Target, the archaeal large ribosomal subunit protein uL30: MTFLVIRVRSDRGVKPKIKDTMSMLNLTRVNHAVLIPDTPAYSGMLHKAKDYITWGEVDADTIATLISERGRLVGDKPVTNASVKAGSDFSTIKAVSKAIASGDAGTGDIDGMKPVFRLHPPRGPRAGVESSAALLLEEPSDSEATPSPSLLEG

Starting design, a 69-residue minibinder: DEDYEEYEEYMDDFFFPALILLINPERISPRKLEILYRAADKFEKYNPKKAAILRKILKKAEAKLKAAQ

Folding the sequences together gives this model.
């Protein structure tokens, strides 16, 4: 079983031990996400950082979509079926995604794949539209806590 | 033109909230789903592939909402 973990709050006021925990999870910026197995060690890390992240179980189909749309290799190149075939024991994104969903594999089993997914936040001040997006996620504003600074990371 | 590019950016902006709702079913509401489905409908002519992806995520979130009731 595999969790999708998404960082939703910035570093403002974060205690050093919690910041270190998020670093170990590779969640150094808001709107970054990782796929992790459901283990006691990871569960403890998630609990420690609980005020800055949100997480939940995801199925193979959603993992495949995430890898296809946001997965990146070293050099910031997209993950494709060809790169999965060349860099892993799997022939396609669908196949490795099934294994990740069951906990039998991780993104680290794909050669060169970055462990972090960048889930682009709402862009700059488009007042009407940005306000609508913030209202979608109002409580607790999991994705919109401080929308502007994280857009400069790209 | 500028309106077309703005709609493509909005599609990317909604992928993140849609995933948040999918993994946190207790935060799902019919209003939030309706707003996101409406966004997908608006983007259909600009990027039908991304609109389909958004709808797929929303359909899964909707199923989780119904299962939780």
């Amino acid at each position: 079983m595999t969790f999708l973990v998404i960082r939703v709050r910035s570093d403002r006021g974060v205690k050093p031990k919690i910041k270190d925990t998020m670093s170990m999870l590779n969640l150094t910026r808001v709107n970054h996400a990782v796929l992790i197995p459901d283990t006691p060690a990871y569960s403890g890390m998630l609990h420690k950082a609980k005020d800055y992240i949100t997480w939940g179980e995801v199925d193979a189909d959603t993992i495949a979509t995430l890898i296809s749309e946001r997965g990146r290799l070293v050099g910031d190149k997209p993950v494709t079926n060809a790169s999965v075939k060349a860099g892993s024991d799997f022939s396609t994104i669908k196949a490795v995604s099934k294994a990740i969903a069951s906990g039998d594999a991780g993104t680290g089993d794909i050669d060169g794949m970055k462990p972090v997914f960048r889930l682009h936040p709402p862009r700059g001040p488009r007042a009407g539209v940005e306000s609508s997006a913030a209202l979608l996620l109002e409580e607790p504003s999991d994705s919109e806590a401080t929308p502007s600074p994280s857009l400069l990371e790209g | 033109d500028e309106d077309y590019e703005e709609y493509e950016e909005y599609m990317d902006d909604f992928f993140f909230p849609a995933l948040i709702l999918l993994i946190n079913p207790e935060r799902i509401s019919p209003r939030k789903l309706e707003i996101l489905y409406r966004a997908a409908d608006k983007f259909e002519k600009y990027n039908p592939k991304k609109a389909a992806i958004l709808r797929k995520i929303l359909k899964k979130a909707e199923a989780k909402l119904k299962a939780a009731q």

The site on the target combines a strand surface (Leu4, Ile6, Thr54 to Gly56), a helix carrying Asp61, Thr62, Thr65, Leu66, Glu69 and Arg70, a loop around Leu119, and a helical stretch carrying Leu136 and Leu137. The binder starts with helix 1 making most of the contacts, helix 2 against target Leu136, and helix 3 beside target Asp61 and Glu69. All structures and binding changes here come from a computational model that assesses predicted interfaces, and none is measured. Each step mutates the working design, meaning the best binder so far.

The first step makes D13F and I20Q in helix 1. Asp13 lies against target Pro122 and Arg123, hydrogen bonding to the latter's backbone, while Ile20 rests on target Leu137. Predicted binding is about equivalent to that of the starting design, which stays in place. The binder shifts, bringing Phe13 against target His120, Val129, Glu130 and Ala133, and Gln20 only grazes the surface. Gains and losses may cancel.

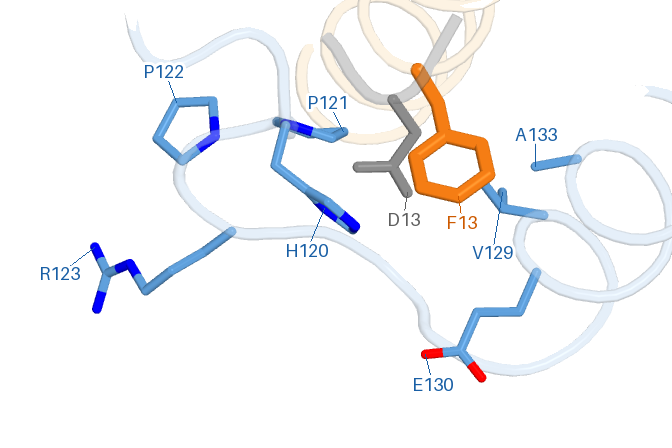
D13F near target His120, Arg123 and Val129, with the old side chain gray, the new one orange and target residues blue. Throughout, dashed lines are the polar contacts of just the one model drawn; the text counts only contacts that most of the models share.

D13R replaces the same aspartate, together with I53N in helix 3, where Ile53 leans on target Glu69. The model classes the pair as affinity-enhancing, and both enter the working design. In a shifted pose, Arg13 contacts target Val129 and makes a backbone hydrogen bond with Ser132. Asn53 sits on target Thr65 and hydrogen bonds to Glu69. An amide plausibly suits that carboxylate better than a hydrocarbon does, though either mutation could supply the gain.

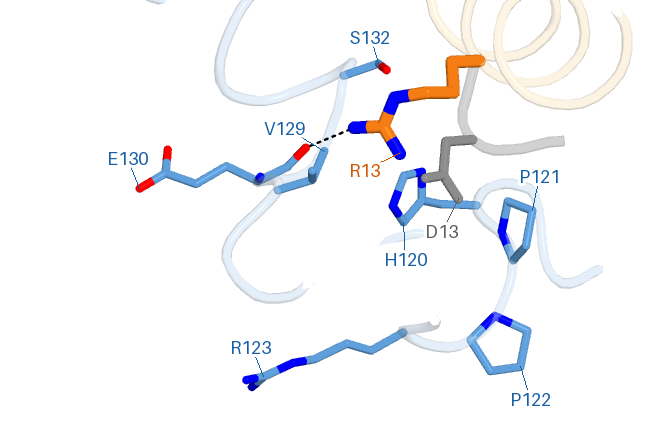
D13R with target Arg123, Val129 and Ser132.

E6A removes the helix 1 glutamate that forms a salt bridge with target Arg126. For this variant, binding probably persists almost unchanged, and Glu6 stays. Ala6 hardly reaches Arg126, and the binder settles slightly differently against target Leu136 and Glu69. The salt bridge seems dispensable, as exposed ion pairs often are.

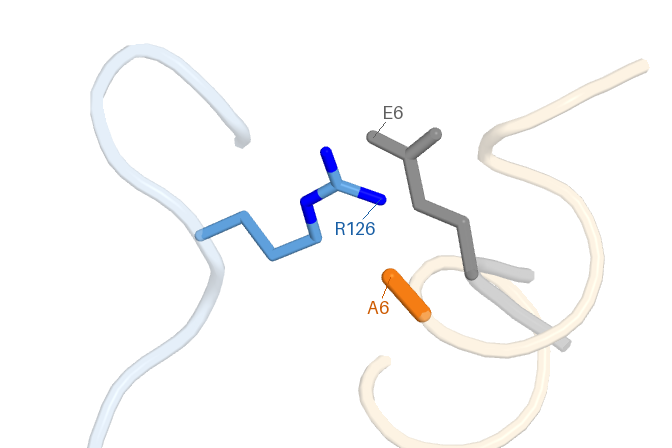
E6A beside target Arg126, with the old binder laid onto the new pose.

L21T changes a helix 1 leucine that packs against target Leu136. Predicted binding falls far below that of the working design, so Leu21 is kept. The model cannot place this variant with confidence, leaving no new contacts to interpret. Threonine is shorter, more polar and less favorable in a helix, so it may weaken the hydrophobic contact, the binder's fold, or both.

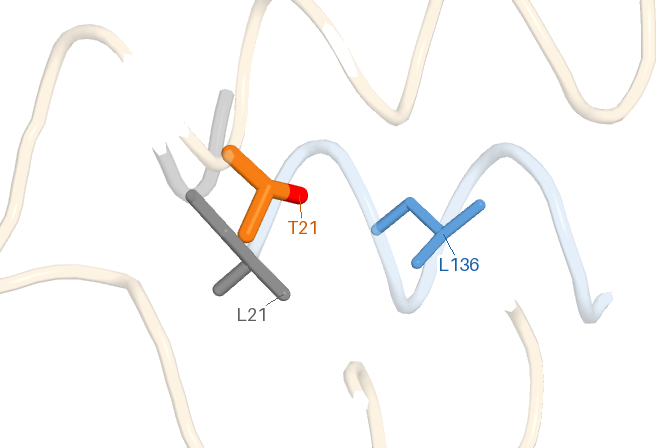
L21T beside target Leu136.

The next mutation is P17E, at a helix 1 proline touching target Ser132 and Leu136. In the model it appears to enhance binding, and it is carried forward. Glu17 finds no lasting partner on the target, but the pose moves and binder Ile57 comes to rest on target Thr62. The benefit may be indirect: replacing proline restores a backbone NH and could let helix 1 take a more regular shape.

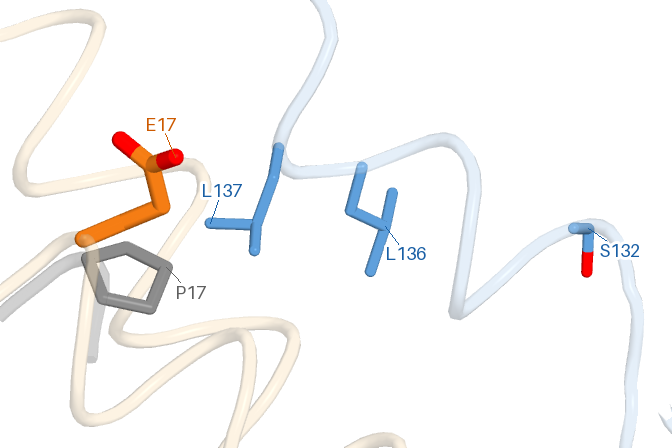
P17E with target Ser132, Leu136 and Leu137.

I35R alters helix 2, where Ile35 only brushes target Leu137. The computed result is better than the working design, and Arg35 is adopted. The arginine itself merely grazes target Leu136, so its own contacts do not explain the gain. A repositioning of helix 1 might: binder Phe16 now meets target Ala133, Glu17 meets Leu136, and Ile20 meets Leu137.

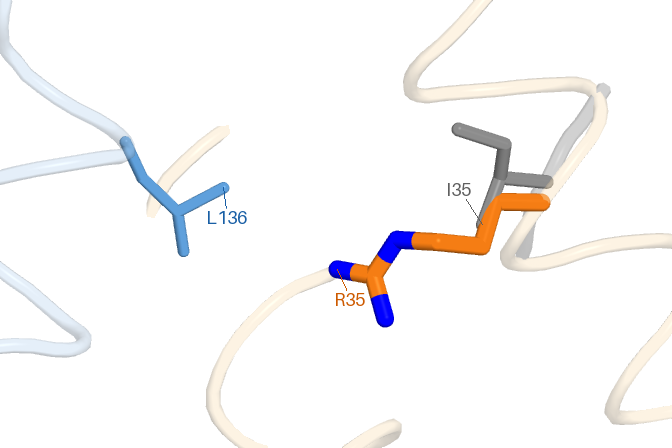
I35R near target Leu136, with the old binder laid onto the new pose.

R13F is paired with F43Y. By now Arg13 lies on target His120, and Phe43, in helix 2, has only a glancing contact with target Leu152. The pair is predicted to be affinity-neutral and is not retained. Phe13 also lies on His120, while Tyr43 has no consistent target contact. The histidine apparently accepts an aromatic ring about as readily as an arginine.

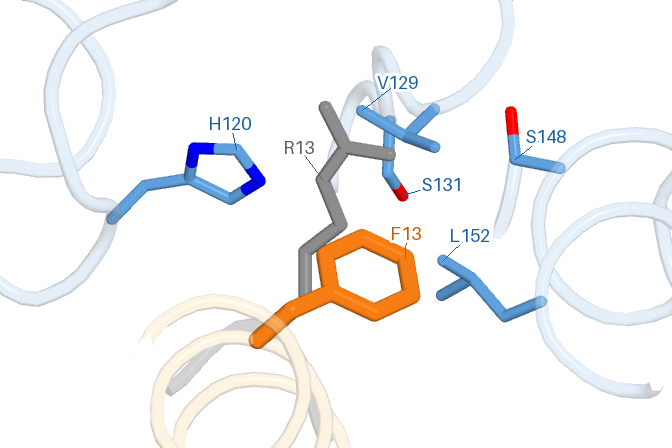
R13F with target His120, Val129 and Ser131.

I23V comes with R35M. Ile23, at the end of helix 1, covers target Leu4, Ile6, Thr54, Trp55 and Gly56, and Arg35 is just within reach of target Leu136. For this variant, binding probably deteriorates, and neither mutation is kept. Val23 loses Ile6, Met35 makes no stable contact, and the helix 1 contacts that arrived with I35R disappear. Valine may underfill the strand surface, but the loss of Arg35 could equally be responsible.

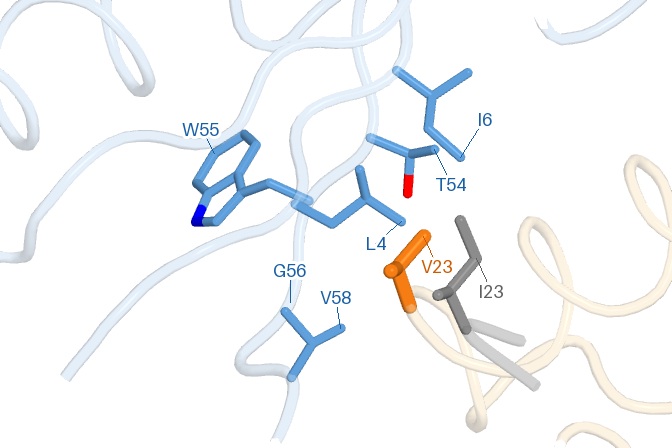
I23V over target Leu4, Ile6, Thr54, Trp55 and Gly56.

R13W and R27W replace the arginine on target His120 and a loop arginine that lies against target Leu137 and hydrogen bonds to its backbone. Predicted binding is flat, so the working design stands. Trp13 keeps His120 and adds target Ser132. Trp27 keeps the Leu137 packing without the hydrogen bond, while binder Ile20 and Asn24 come away from that leucine. The larger rings seem to exchange contacts without a net benefit.

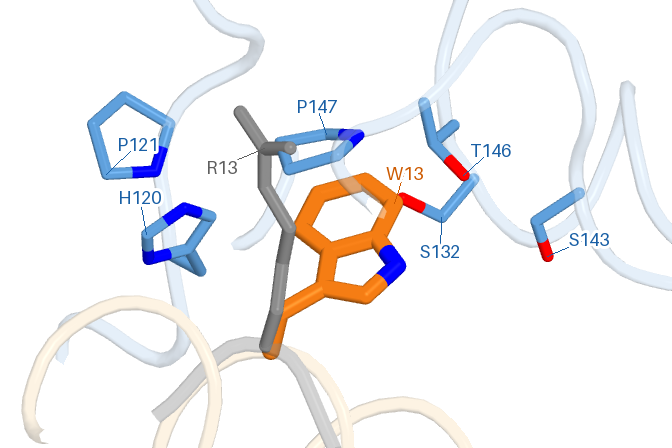
R13W with target His120, Pro121 and Ser132.

F16D is combined with R31E. Phe16, in helix 1, packs against target Ile6, Asn31, Leu119 and Ala133, whereas Arg31, in helix 2, has no regular partner on the target. As modeled, the pair appears to enhance binding, and both mutations join the working design. Asp16 stays on Leu119, forms a salt bridge with target Arg70 and hydrogen bonds to the backbone of target His120. The pose changes, placing binder Tyr7 on target Leu136, and Tyr10 and Phe14 on Leu137. A carboxylate plausibly satisfies polar groups that phenylalanine cannot. Glu31 remains clear of the target, but an indirect contribution cannot be excluded.

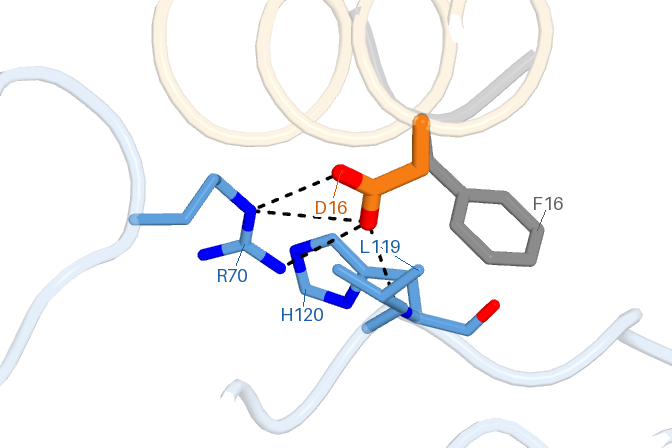
F16D with target Arg70, Leu119 and His120, with the old binder laid onto the new pose.

L19Q and R35V follow. Leu19, in helix 1, sits on target Leu4, and Arg35 now has no persistent target contact. The prediction is far worse than the working design, which keeps both residues. Gln19 only skims target Leu4, Thr62 and Leu66, and Val35 meets target Ala133. In the shifted pose, binder Tyr10, Phe14 and Phe43 all leave target Leu137. An amide may be a poor match for the leucines around position 19, although R35V may share the cost.

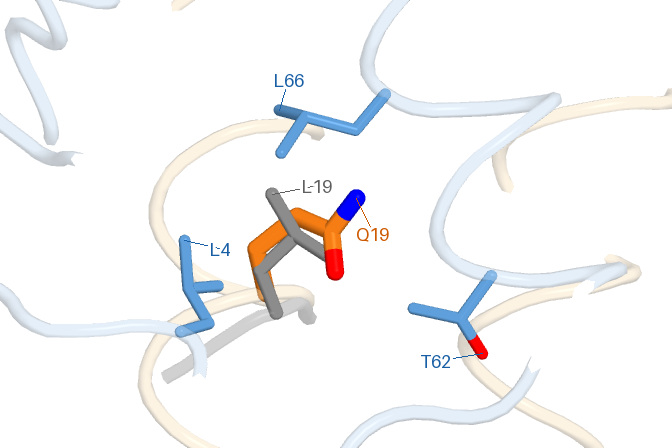
L19Q facing target Leu4, Thr62 and Leu66.

E34N changes a helix 2 glutamate with no settled contact on the target. The model classes it as affinity-neutral, and it is left out. Asn34 likewise stays off the interface. Binder Tyr7, Tyr10 and Phe14 lose their hold on target Leu136 and Leu137 at no evident cost, which suggests that this packing is not essential.

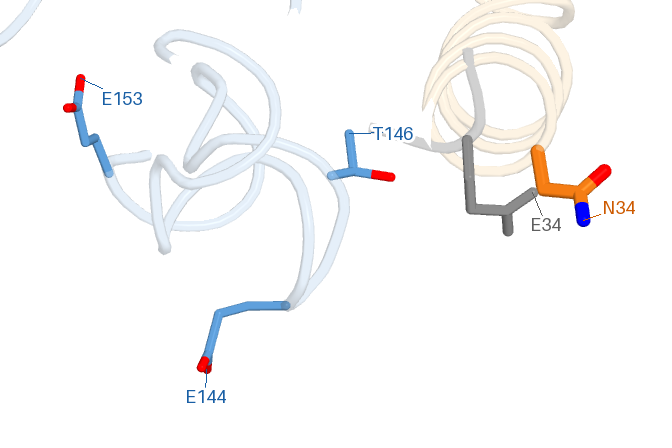
E34N with target Glu144, Thr146 and Glu153.

L19Y and R35L again replace the leucine on target Leu4 and the arginine with no steady partner. Binding probably deteriorates sharply, and the pair is dropped. Tyr19 reaches target Leu4, Thr62 and Leu66, hydrogen bonding to the Leu66 backbone, while Leu35 grazes target Ala133 and Leu137. However, binder Phe15 loses target Leu66 and Glu69, so the tyrosine may be crowding its neighbor. Both substitutions at position 19 come with the loss of Arg35, and the effects cannot be separated.

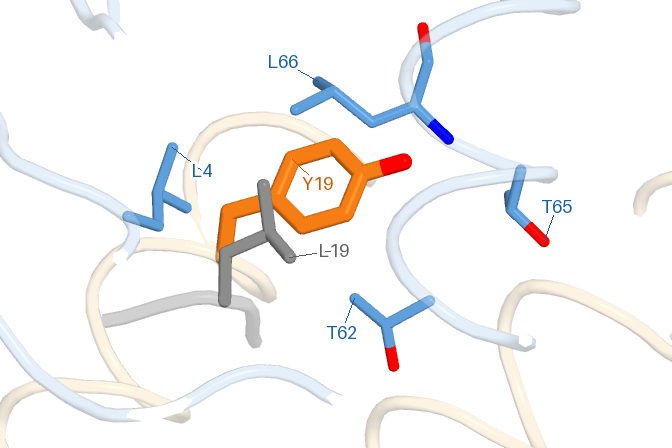
L19Y with target Leu4, Thr62, Thr65 and Leu66.

E6S and F14W both fall in helix 1, where Glu6 now hydrogen bonds to target Ser131 and Phe14 rests on target Leu137. Computed binding is level with the working design, which is unchanged. Ser6 makes no lasting contact, and Trp14 lies on target Pro140 as the pose shifts. Position 6 again looks tolerant, and the tryptophan may simply trade one nonpolar surface for another.

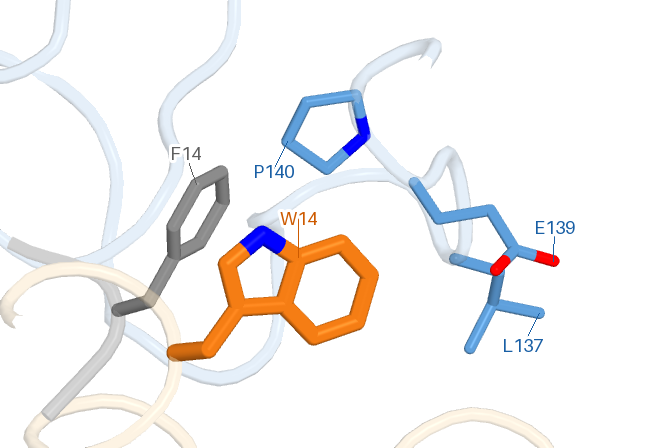
F14W with target Leu137, Glu139 and Pro140.

F43L shrinks the helix 2 phenylalanine that now packs against target Leu137. In the model it appears to impair binding, so Phe43 stays. Leu43 still touches Leu137, and the contacts offer no clear explanation. Since tyrosine is tolerated here in an earlier pair, a large ring may help fill the interface or support the binder's fold.

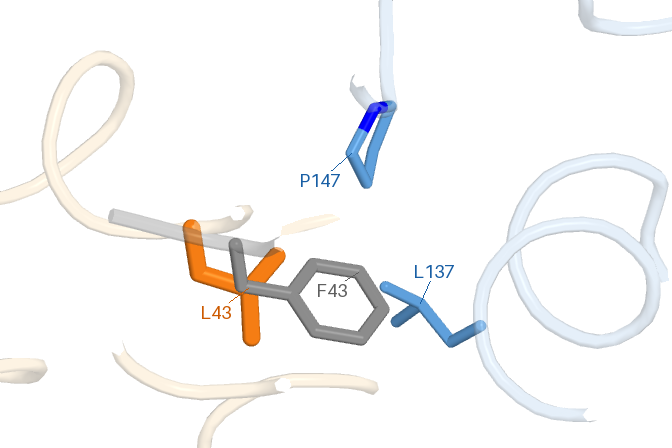
F43L with target Leu137 and Pro147.

F15Y is made with K60R. Phe15, in helix 1, spans target Thr65, Leu66, Glu69 and Arg70, and Lys60, in helix 3, forms salt bridges with target Asp59 and Asp61. The predicted result is far worse, and neither mutation is taken up. Tyr15 retains only Thr65, and Arg60 only Asp59. Binder Asn53 also loses its hydrogen bond to Glu69, and Tyr7 and Tyr10 leave target Leu136 and Leu137. The added hydroxyl may not fit against the target helix, or arginine may pair less well with the aspartates.

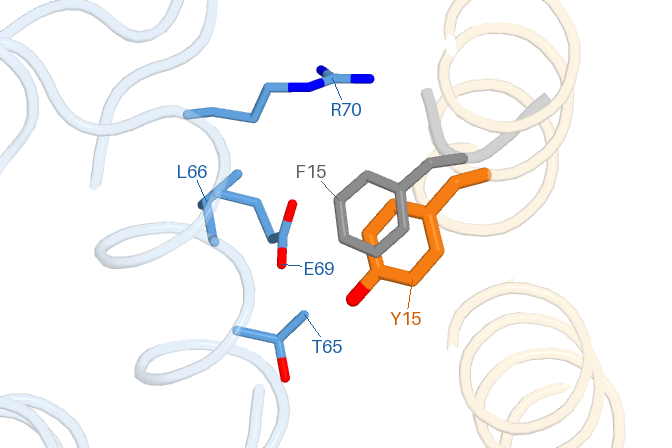
F15Y against target Thr65, Leu66, Glu69 and Arg70.

The best design overall carries D13R, F16D, P17E, R31E, I35R and I53N. It is predicted to bind far better than the start, with a confidently modeled interface.

Final design: DEDYEEYEEYMDRFFDEALILLINPERISPEKLERLYRAADKFEKYNPKKAANLRKILKKAEAKLKAAQ

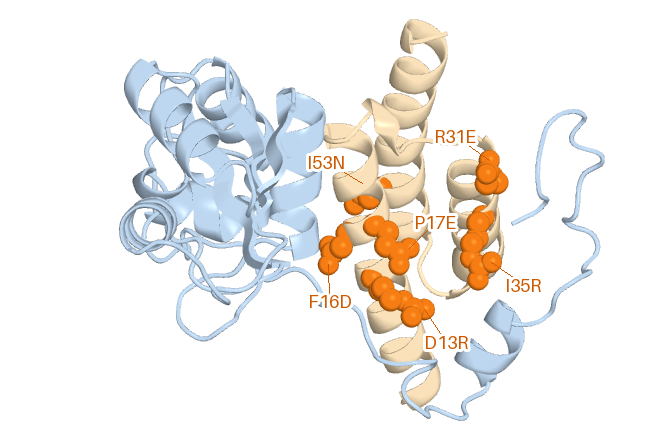
The whole final complex, with the target pale blue, the binder pale orange and side chains that differ from the start as orange spheres.

The predictions favor a nonpolar center on binder helix 1: Phe15 against the target helix at Leu66, Leu19 on target Leu4, and Ile23 across the strands. Around it they favor polar side chains matched to the target, with Asp16 at Arg70 and the His120 backbone, Asn53 at Glu69, and Lys60 between Asp59 and Asp61. Most of this evidence comes from paired mutations, so individual contributions remain uncertain.

Single mutations support leucine over threonine at binder position 21, phenylalanine over leucine at 43, glutamate over proline at 17, and arginine over isoleucine at 35, although these effects may be indirect. Positions 6 and 34 tolerate the changes tried, and position 13 accepts arginine or an aromatic ring. The predictions argue against proline in mid-helix at 17, nonpolar replacements for Arg35, and changes in size or polarity at 15, 19 and 23, even ones that look conservative.